Researcher: The target is ribosomal protein S18-alanine N-acetyltransferase from Methanosarcinaceae.

Target sequence: MNIRIRRFNPDDFEEVLYIESESFAEHNPFAYMHFYEMHGDMFLVAEYLGLIVGFIVGYRLNDSEGRVFSLAVREDFQRKGVGTMLLDSLFKVFYLNLLKYATLEVRASNIKARNLYSKMGFIPCWIEKNYYPDGEDGIIMKLKLSSYRFLNFDCSTSKIETILTKDFGKTDD

Starting minibinder: MSKAERELRAAQEELKAARGDDEGQWAAMEKVYHTIKRATMKDLDDNKGLILEIFALIRELRQ

Modelled complex:
């Protein structure tokens, strides 16, 4: 499967909102354009055959930490490694911005996401009781970027390395 | 007044006070993003206008 990770642009807006509405409740459309305007290098999309199949939004939390704000993958593209590719690409952006850590919060009940994050090297740091408005606990997870093994570290991931090691800001495939 | 509204209004005041203060602006922006991420659908809808005002203020300060 040939997935391309690239920066979001305004032409992607409707497809991103569709995926977001599939994954989350009612959303604020202005929030995504705000992230594009303020954090555009940390707003990435996954493209397959010209279609947007997933997206990730991050931002700089402080001088040392990047934060994952949102990650969603189209239902028909789940369990195909798209979420991992999006996270890996965002971590490269964090790393190139000289950030030391990636951080996120995840619902305690979201076992699928927690397993993904653990496999990528996120470590649970603490549980925030009643973190979410419905009373669910949030798990705060952190990953040290200097210890992260980008997908291109062994022979089985070299295809992804070729895609991701090209100049990220260029149209060169 | 909901918790989300109190948090957003407090962050808005922090942004106003942080003119010319890069670290203060980032701290306030993070509070806004955390509140939006955790808010209920009702809270987001009830506060849509305030959120747009805050985003406009962030754009002004970060230019």
């Amino acid at each position: 499967m040939n997935i391309r990770i690239r920066r979001f642009n305004p032409d992607d807006f409707e497809e991103v909102l569709y995926i977001e509405s599939e994954s989350f409740a009612e959303h604020n459309p202005f929030a995504y354009m705000h992230f594009y305007e303020m954090h555009g290098d940390m707003f990435l999309v996954a493209e397959y055959l010209g279609l947007i199949v997933g997206f990730i939004v991050g931002y700089r939390l402080n001088d040392s930490e990047g934060r994952v704000f949102s990650l969603a993958v189209r239902e028909d593209f789940q369990r195909k490694g798209v979420g991992t590719m999006l996270l890996d690409s965002l971590f490269k952006v964090f790393y190139l911005n000289l950030l030391k850590y990636a951080t996120l919060e995840v619902r305690a009940s979201n076992i699928k996401a927690r397993n993904l994050y653990s496999k990528m090297g996120f470590i649970p740091c603490w549980i925030e009781k009643n973190y979410y408005p419905d009373g669910e606990d949030g798990i705060i997870m952190k990953l040290k970027l200097s210890s992260y093994r980008f997908l291109n570290f062994d022979c089985s991931t070299s295809k992804i390395e070729t895609i991701l090691t090209k100049d990220f800001g260029k149209t060169d495939d | 007044m909901s918790k989300a509204e109190r948090e957003l209004r407090a962050a808005q005041e922090e942004l106003k006070a942080a003119r010319g203060d890069d670290e203060g602006q980032w701290a306030a922006m993070e509070k806004v993003y955390h509140t939006i991420k955790r808010a209920t659908m009702k809270d987001l809808d009830d506060n849509k206008g305030l959120i747009l005002e805050i985003f406009a203020l962030i754009r002004e300060l970060r230019q």

Modeller: None of these binders has been made or tested, so every structure and outcome is a prediction.

Researcher: If we swap in E30→M + F55→I, does the binder hold onto the target any differently?

Modeller: Yes, it is predicted to lose much of its hold. In the starting binder, E30 forms a salt bridge with target R67 and rests on target L61, while F55 lies against F30, A31 and H34 of a target helix. The variant has no reliable bound structure. Losing either the charge or the aromatic ring could be responsible, and the start remains the parent sequence.

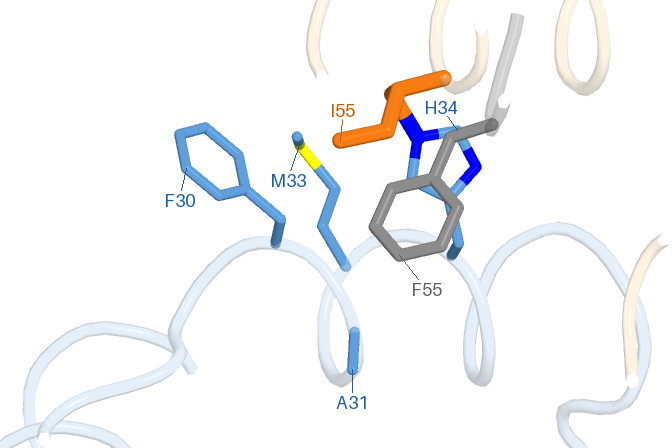
F55→I beside target F30, A31 and H34, with the old side chain gray, the new one orange and target residues blue. In every panel, a dashed line is a polar contact in that particular model; the discussion ignores those that don't recur across predictions.

Researcher: Is the R38→V variant predicted to be the better binder here?

Modeller: No, it is predicted to be comparable. Binder R38 leans on Y131 in a target loop, whereas valine only grazes Y131 and nearby P133. Binder K37 also loses its hydrogen bond to the target V68 backbone. Neither contact seems essential, but the edit is not kept.

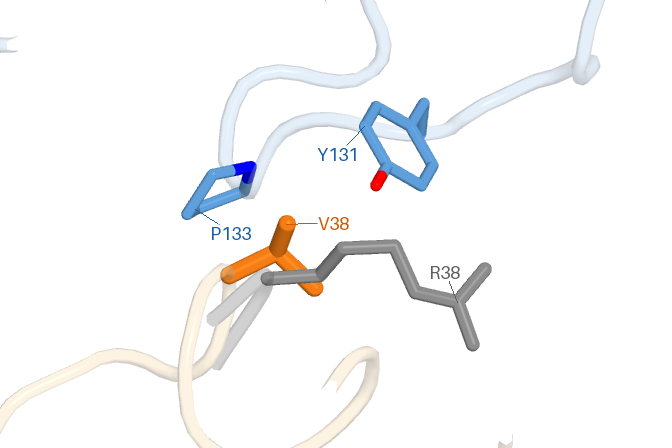
R38→V beside target Y131 and P133.

Researcher: Can H34→I + K37→V out-bind the parent sequence?

Modeller: No, it falls far short in the predictions. Binder H34 hydrogen-bonds to target Y131. Binder K37 lies along target F69, bonds to the target backbone at V68 and F69, and pairs with target E105. Isoleucine and valine side chains cannot make those polar bonds, which may be why no dependable complex emerges. The effects of the two edits cannot be separated.

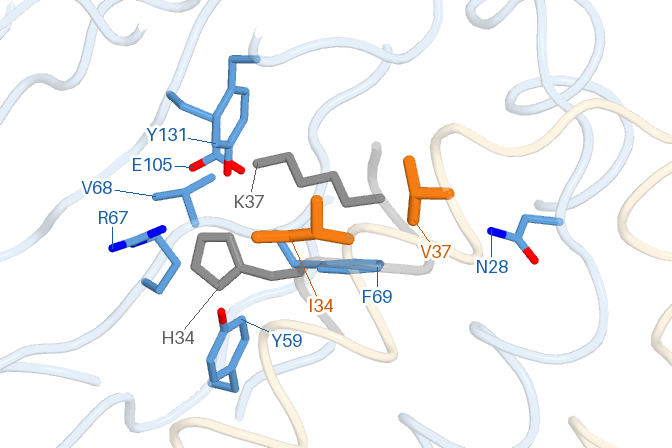
H34→I + K37→V among target V68, F69, E105 and Y131.

Researcher: Does swapping in Y33→L + R38→W change the binder's hold?

Modeller: Yes, the predicted hold is far weaker, and the binder's placement becomes uncertain. Binder Y33 nestles among target H34, F35, H39 and Y59, hydrogen-bonding to the histidines. Leucine has neither the ring nor the hydroxyl for that job, although the bulky tryptophan at binder position 38 could also contribute.

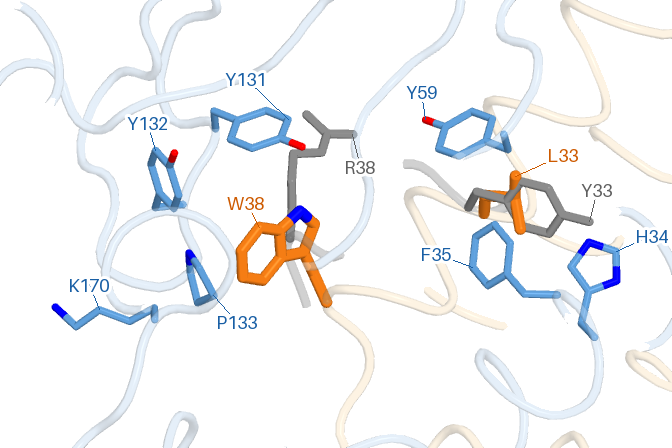
Y33→L + R38→W with target H34, F35, Y59, Y131, Y132 and P133.

Researcher: Is E30→L + R59→V predicted to be the better binder?

Modeller: No, it is predicted to be worse, with no trustworthy structure to inspect. The edits remove the charges that pair binder E30 with target R67 and binder R59 with target E37. Hydrophobic side chains probably suit those charged partners poorly, but either edit could account for the loss.

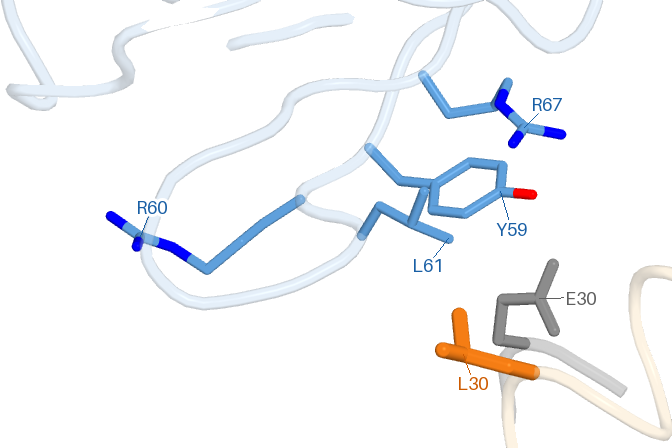
E30→L beside target Y59, R60, L61 and R67.

Researcher: Can the R38→P variant out-bind the parent sequence?

Modeller: No, the prediction is a tie. Proline sits against target Y131 and Y132. Binder H34 gains contact with target E128 and a backbone hydrogen bond to target Y131, while binder I36 meets target F69. Proline usually disrupts helices and may be tolerated because this is near the end of the binder's second helix. The added contacts bring no clear benefit, so R38 stays.

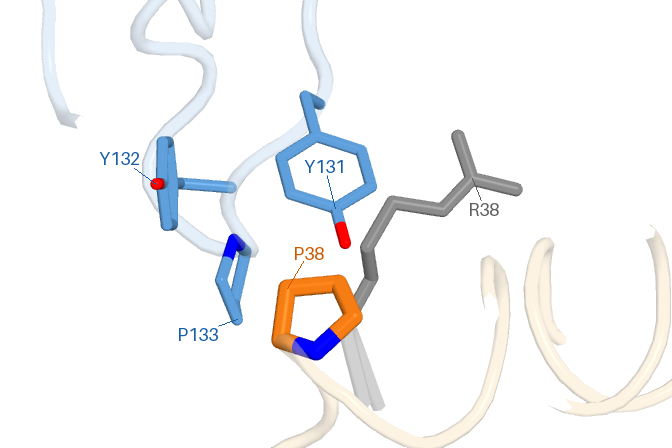
R38→P beside target Y131, Y132 and P133.

Researcher: With T35→A + G49→A, does the binder hold on any differently?

Modeller: Not really; the modelled hold is much as before. Neither binder position touches the target consistently, before or after. Binder W26 loses contact with target H39 at no evident cost. Alanine generally favors helices, but no advantage shows here and the edits are dropped.

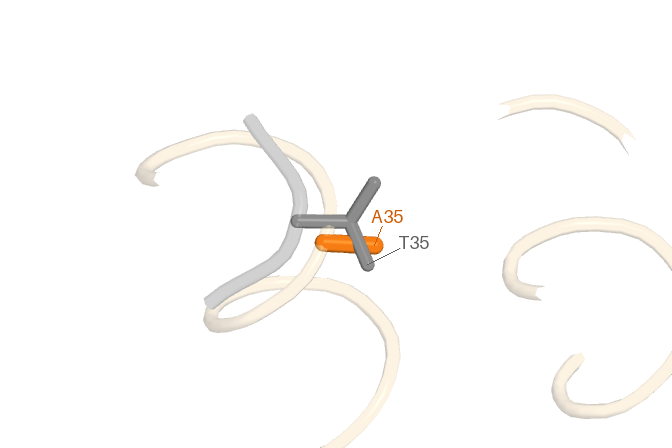
T35→A, with no target residue close enough to be drawn.

Researcher: Is R38→K predicted to bind better?

Modeller: No, about the same. Lysine keeps the positive charge but only brushes target Y131, Y132 and P133. Since valine and proline also tie, charge seems to matter little at this position.

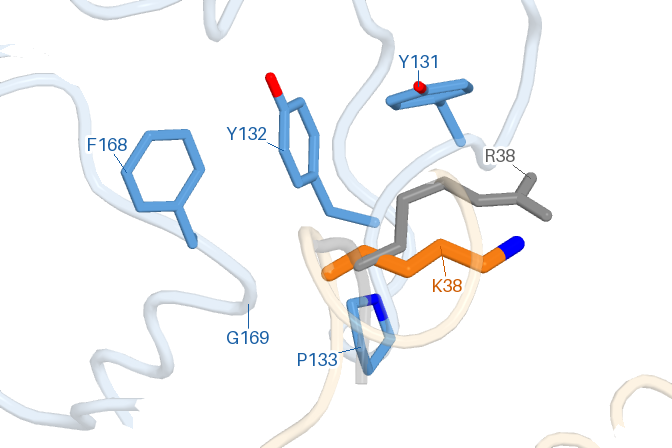
R38→K near target Y131, Y132 and P133.

Researcher: Can R38→W alone out-bind the parent sequence?

Modeller: No, it is predicted to fall short, and it cannot be placed reliably on the target. Tryptophan may be too bulky beside the target's Y131 loop, where smaller or more flexible side chains fit. The loss is milder than with Y33→L + R38→W, suggesting that Y33→L does harm of its own in that pair.

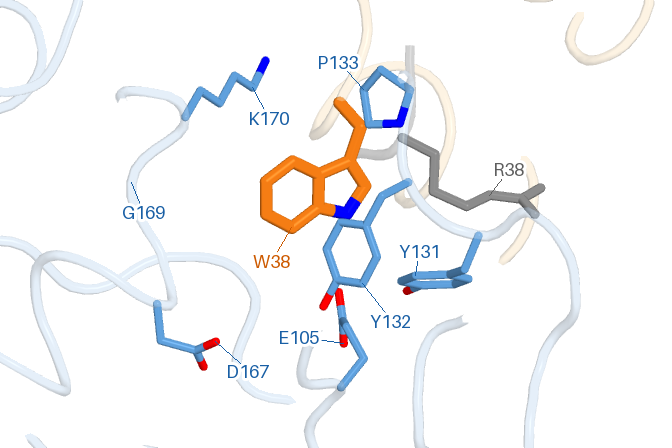
R38→W near target E105, Y131, Y132 and P133.

Researcher: If we swap in M29→F + K37→M, is the hold any different?

Modeller: Yes, it is computed to be far weaker, with no well-defined binding arrangement. Methionine is about as long as lysine but lacks the charged tip that binder K37 offers to target E105 and the nearby backbone. Binder M29 only skims target M38 and H39, and a rigid ring might crowd them. Both variants that replace K37 fare very badly, though neither isolates it.

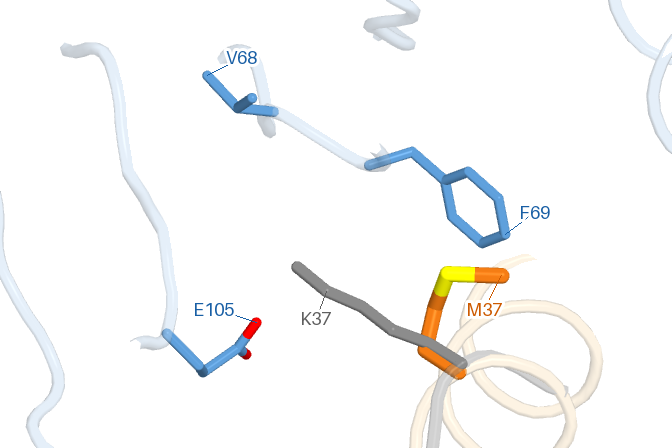
K37→M, laid onto the earlier design's pose, beside target V68, F69 and E105.

Researcher: Is the M41→Q variant predicted to be the better binder?

Modeller: Yes, it is predicted to be far better, and it becomes the parent sequence. At the start of the binder's third helix, M41 rests against target E26. Glutamine instead hydrogen-bonds to the backbone of target H27, so an amide appears to suit this polar loop better. Elsewhere, binder E30 gains a hydrogen bond to target Y59, and binder K37 loses its bond to the target V68 backbone.

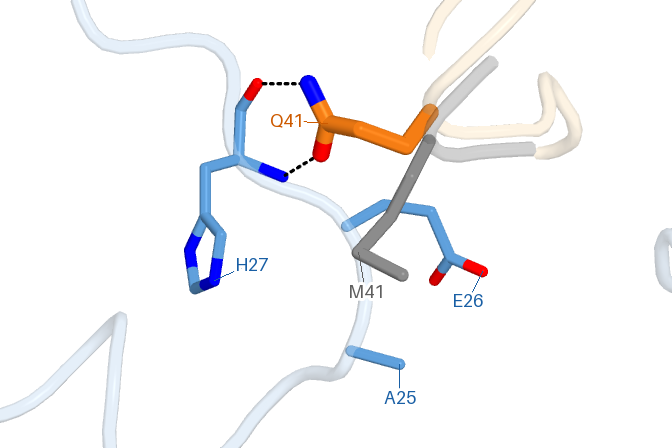
M41→Q beside target A25, E26 and H27.

Researcher: Can L44→V + R62→I out-bind this new parent sequence?

Modeller: No, its predicted binding falls far short. Valine keeps leucine's contact with target N28, but isoleucine hardly reaches target M38, where binder R62 rests. Binder I58 also comes away from M38, and binder E30 loses its bond to target Y59, although binder Q41 settles against target H27. Thinner coverage of target M38 may be part of the cause.

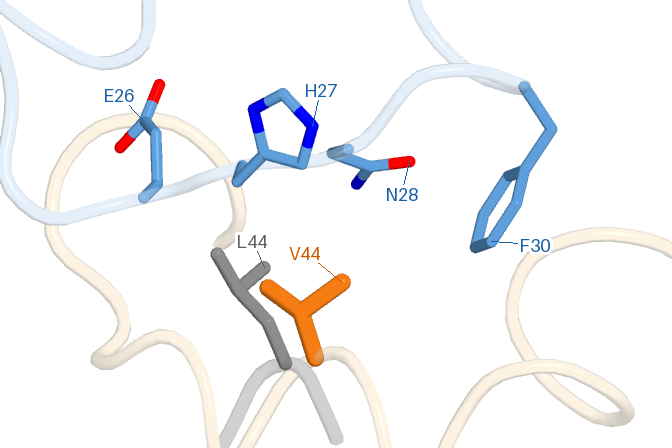
L44→V beside target E26, H27, N28 and F30.

Researcher: If we swap in H34→R, does the binder hold on differently?

Modeller: Yes, it is predicted to hold on better, and the edit joins M41→Q in the parent sequence. Binder H34 now simply lies against target Y131, whereas arginine hydrogen-bonds to it, and binder R38 gains contact with target Y132. These gains apparently outweigh the costs: binder R34 sits near the like-charged target R67, and binder K37 loses its salt bridge with target E105.

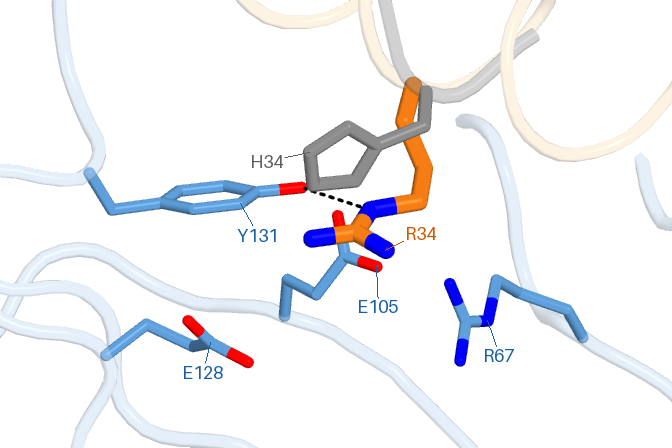
H34→R among target R67, E105, E128 and Y131.

Researcher: Is E23→R + E30→H predicted to be the better binder here?

Modeller: Yes, it is predicted to be better, and both edits are carried forward. Binder E23 has no stable contact, while arginine reaches target D63 and forms a salt bridge. Binder H30 keeps glutamate's hydrogen bond to target Y59 and its contact with target Y59 and L61. It gives up the salt bridge to target R67, but also removes a negative charge near target E105. Binder R34 is no longer close to R67's charge either. Better charge matching is a plausible reason, though neither edit can take the credit alone.

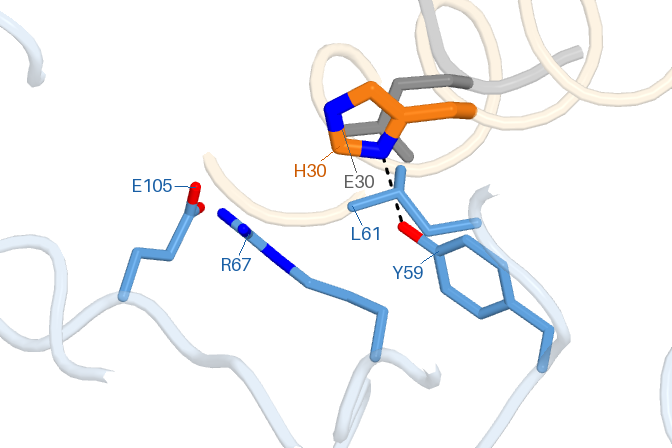
E30→H among target Y59, L61, R67 and E105.

Researcher: Can R62→I by itself out-bind the parent sequence?

Modeller: No, it is expected to fall short. Isoleucine still lies against target M38, while binder H30 loses its packing with target Y59 and binder M29 gains contact with target H39. These shifts do not clearly explain the loss. R62 stays.

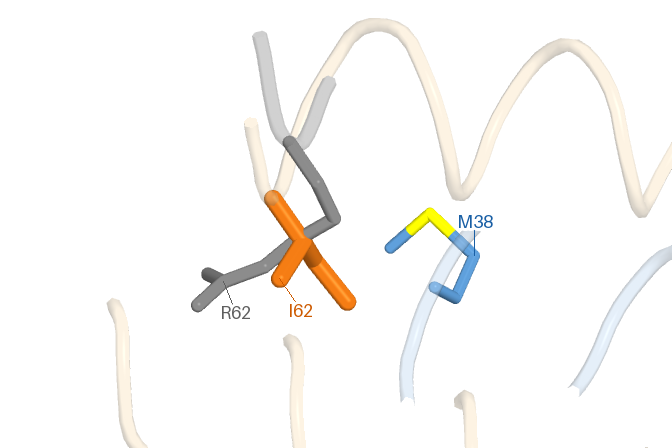
R62→I beside target M38.

Researcher: Does swapping in Y33→F change the hold?

Modeller: Yes, the predicted hold weakens, so Y33 stays. Phenylalanine keeps the ring against target H34, F35, Y59 and F69, but loses the hydrogen bonds to target H34 and H39, along with the packing against H39. Binder I58 also slips off target M38. As the edit removes only a hydroxyl, that group's bonds probably matter.

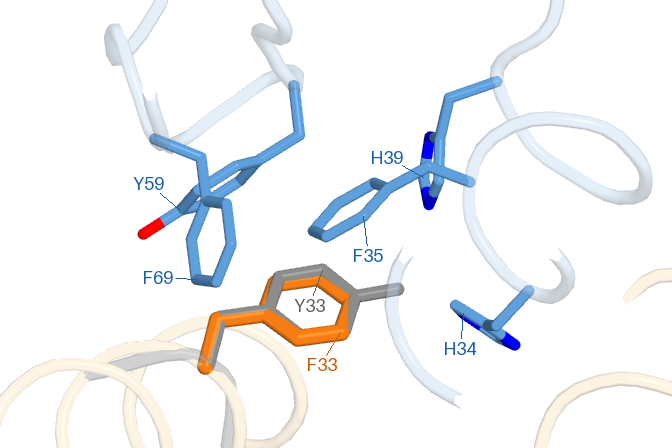
Y33→F among target H34, F35, H39, Y59 and F69.

Researcher: Which design ranks best overall?

Modeller: The one carrying E23→R + E30→H + H34→R + M41→Q. It is predicted to bind far better than the start, and its interface is modelled with confidence.

Final sequence: MSKAERELRAAQEELKAARGDDRGQWAAMHKVYRTIKRATQKDLDDNKGLILEIFALIRELRQ

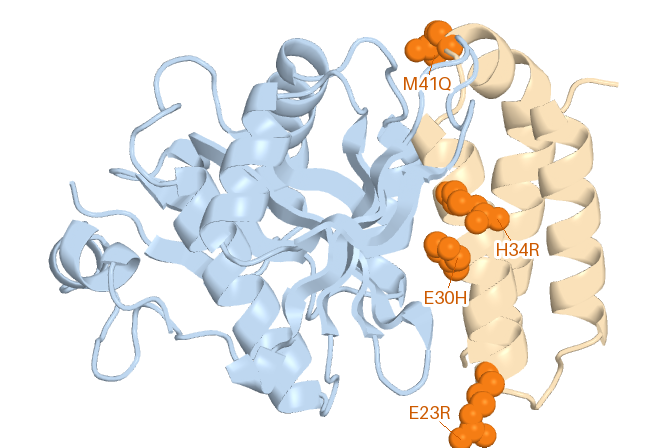
The whole final complex, with the target pale blue, the binder pale orange and side chains that differ from the start as orange spheres.

Researcher: What does this target want from a binder?

Modeller: On the binder's second helix, the predictions favor tyrosine at 33, with its ring among the target's aromatics and its hydroxyl at target H34 and H39. They favor arginine at 34 beside target Y131 and, as a pair, arginine at 23 facing target D63 with histidine at 30 against target Y59 and L61. Lysine at 37, reaching the target F69 backbone, looks worth keeping, though that evidence comes from paired edits.

On the third helix, they favor glutamine at 41 to bond with the target H27 backbone, and arginine over isoleucine at 62 beside target M38. Binder F55 and I58 supply hydrophobic contact with that same target helix and binder R59 pairs with target E37, but their individual contributions are unresolved.

Binder position 38 accepts arginine, lysine, valine or proline. The predictions argue against tryptophan there, against removing the hydroxyl at 33, and against trading the binder's salt-bridging or hydrogen-bonding side chains for purely hydrophobic ones.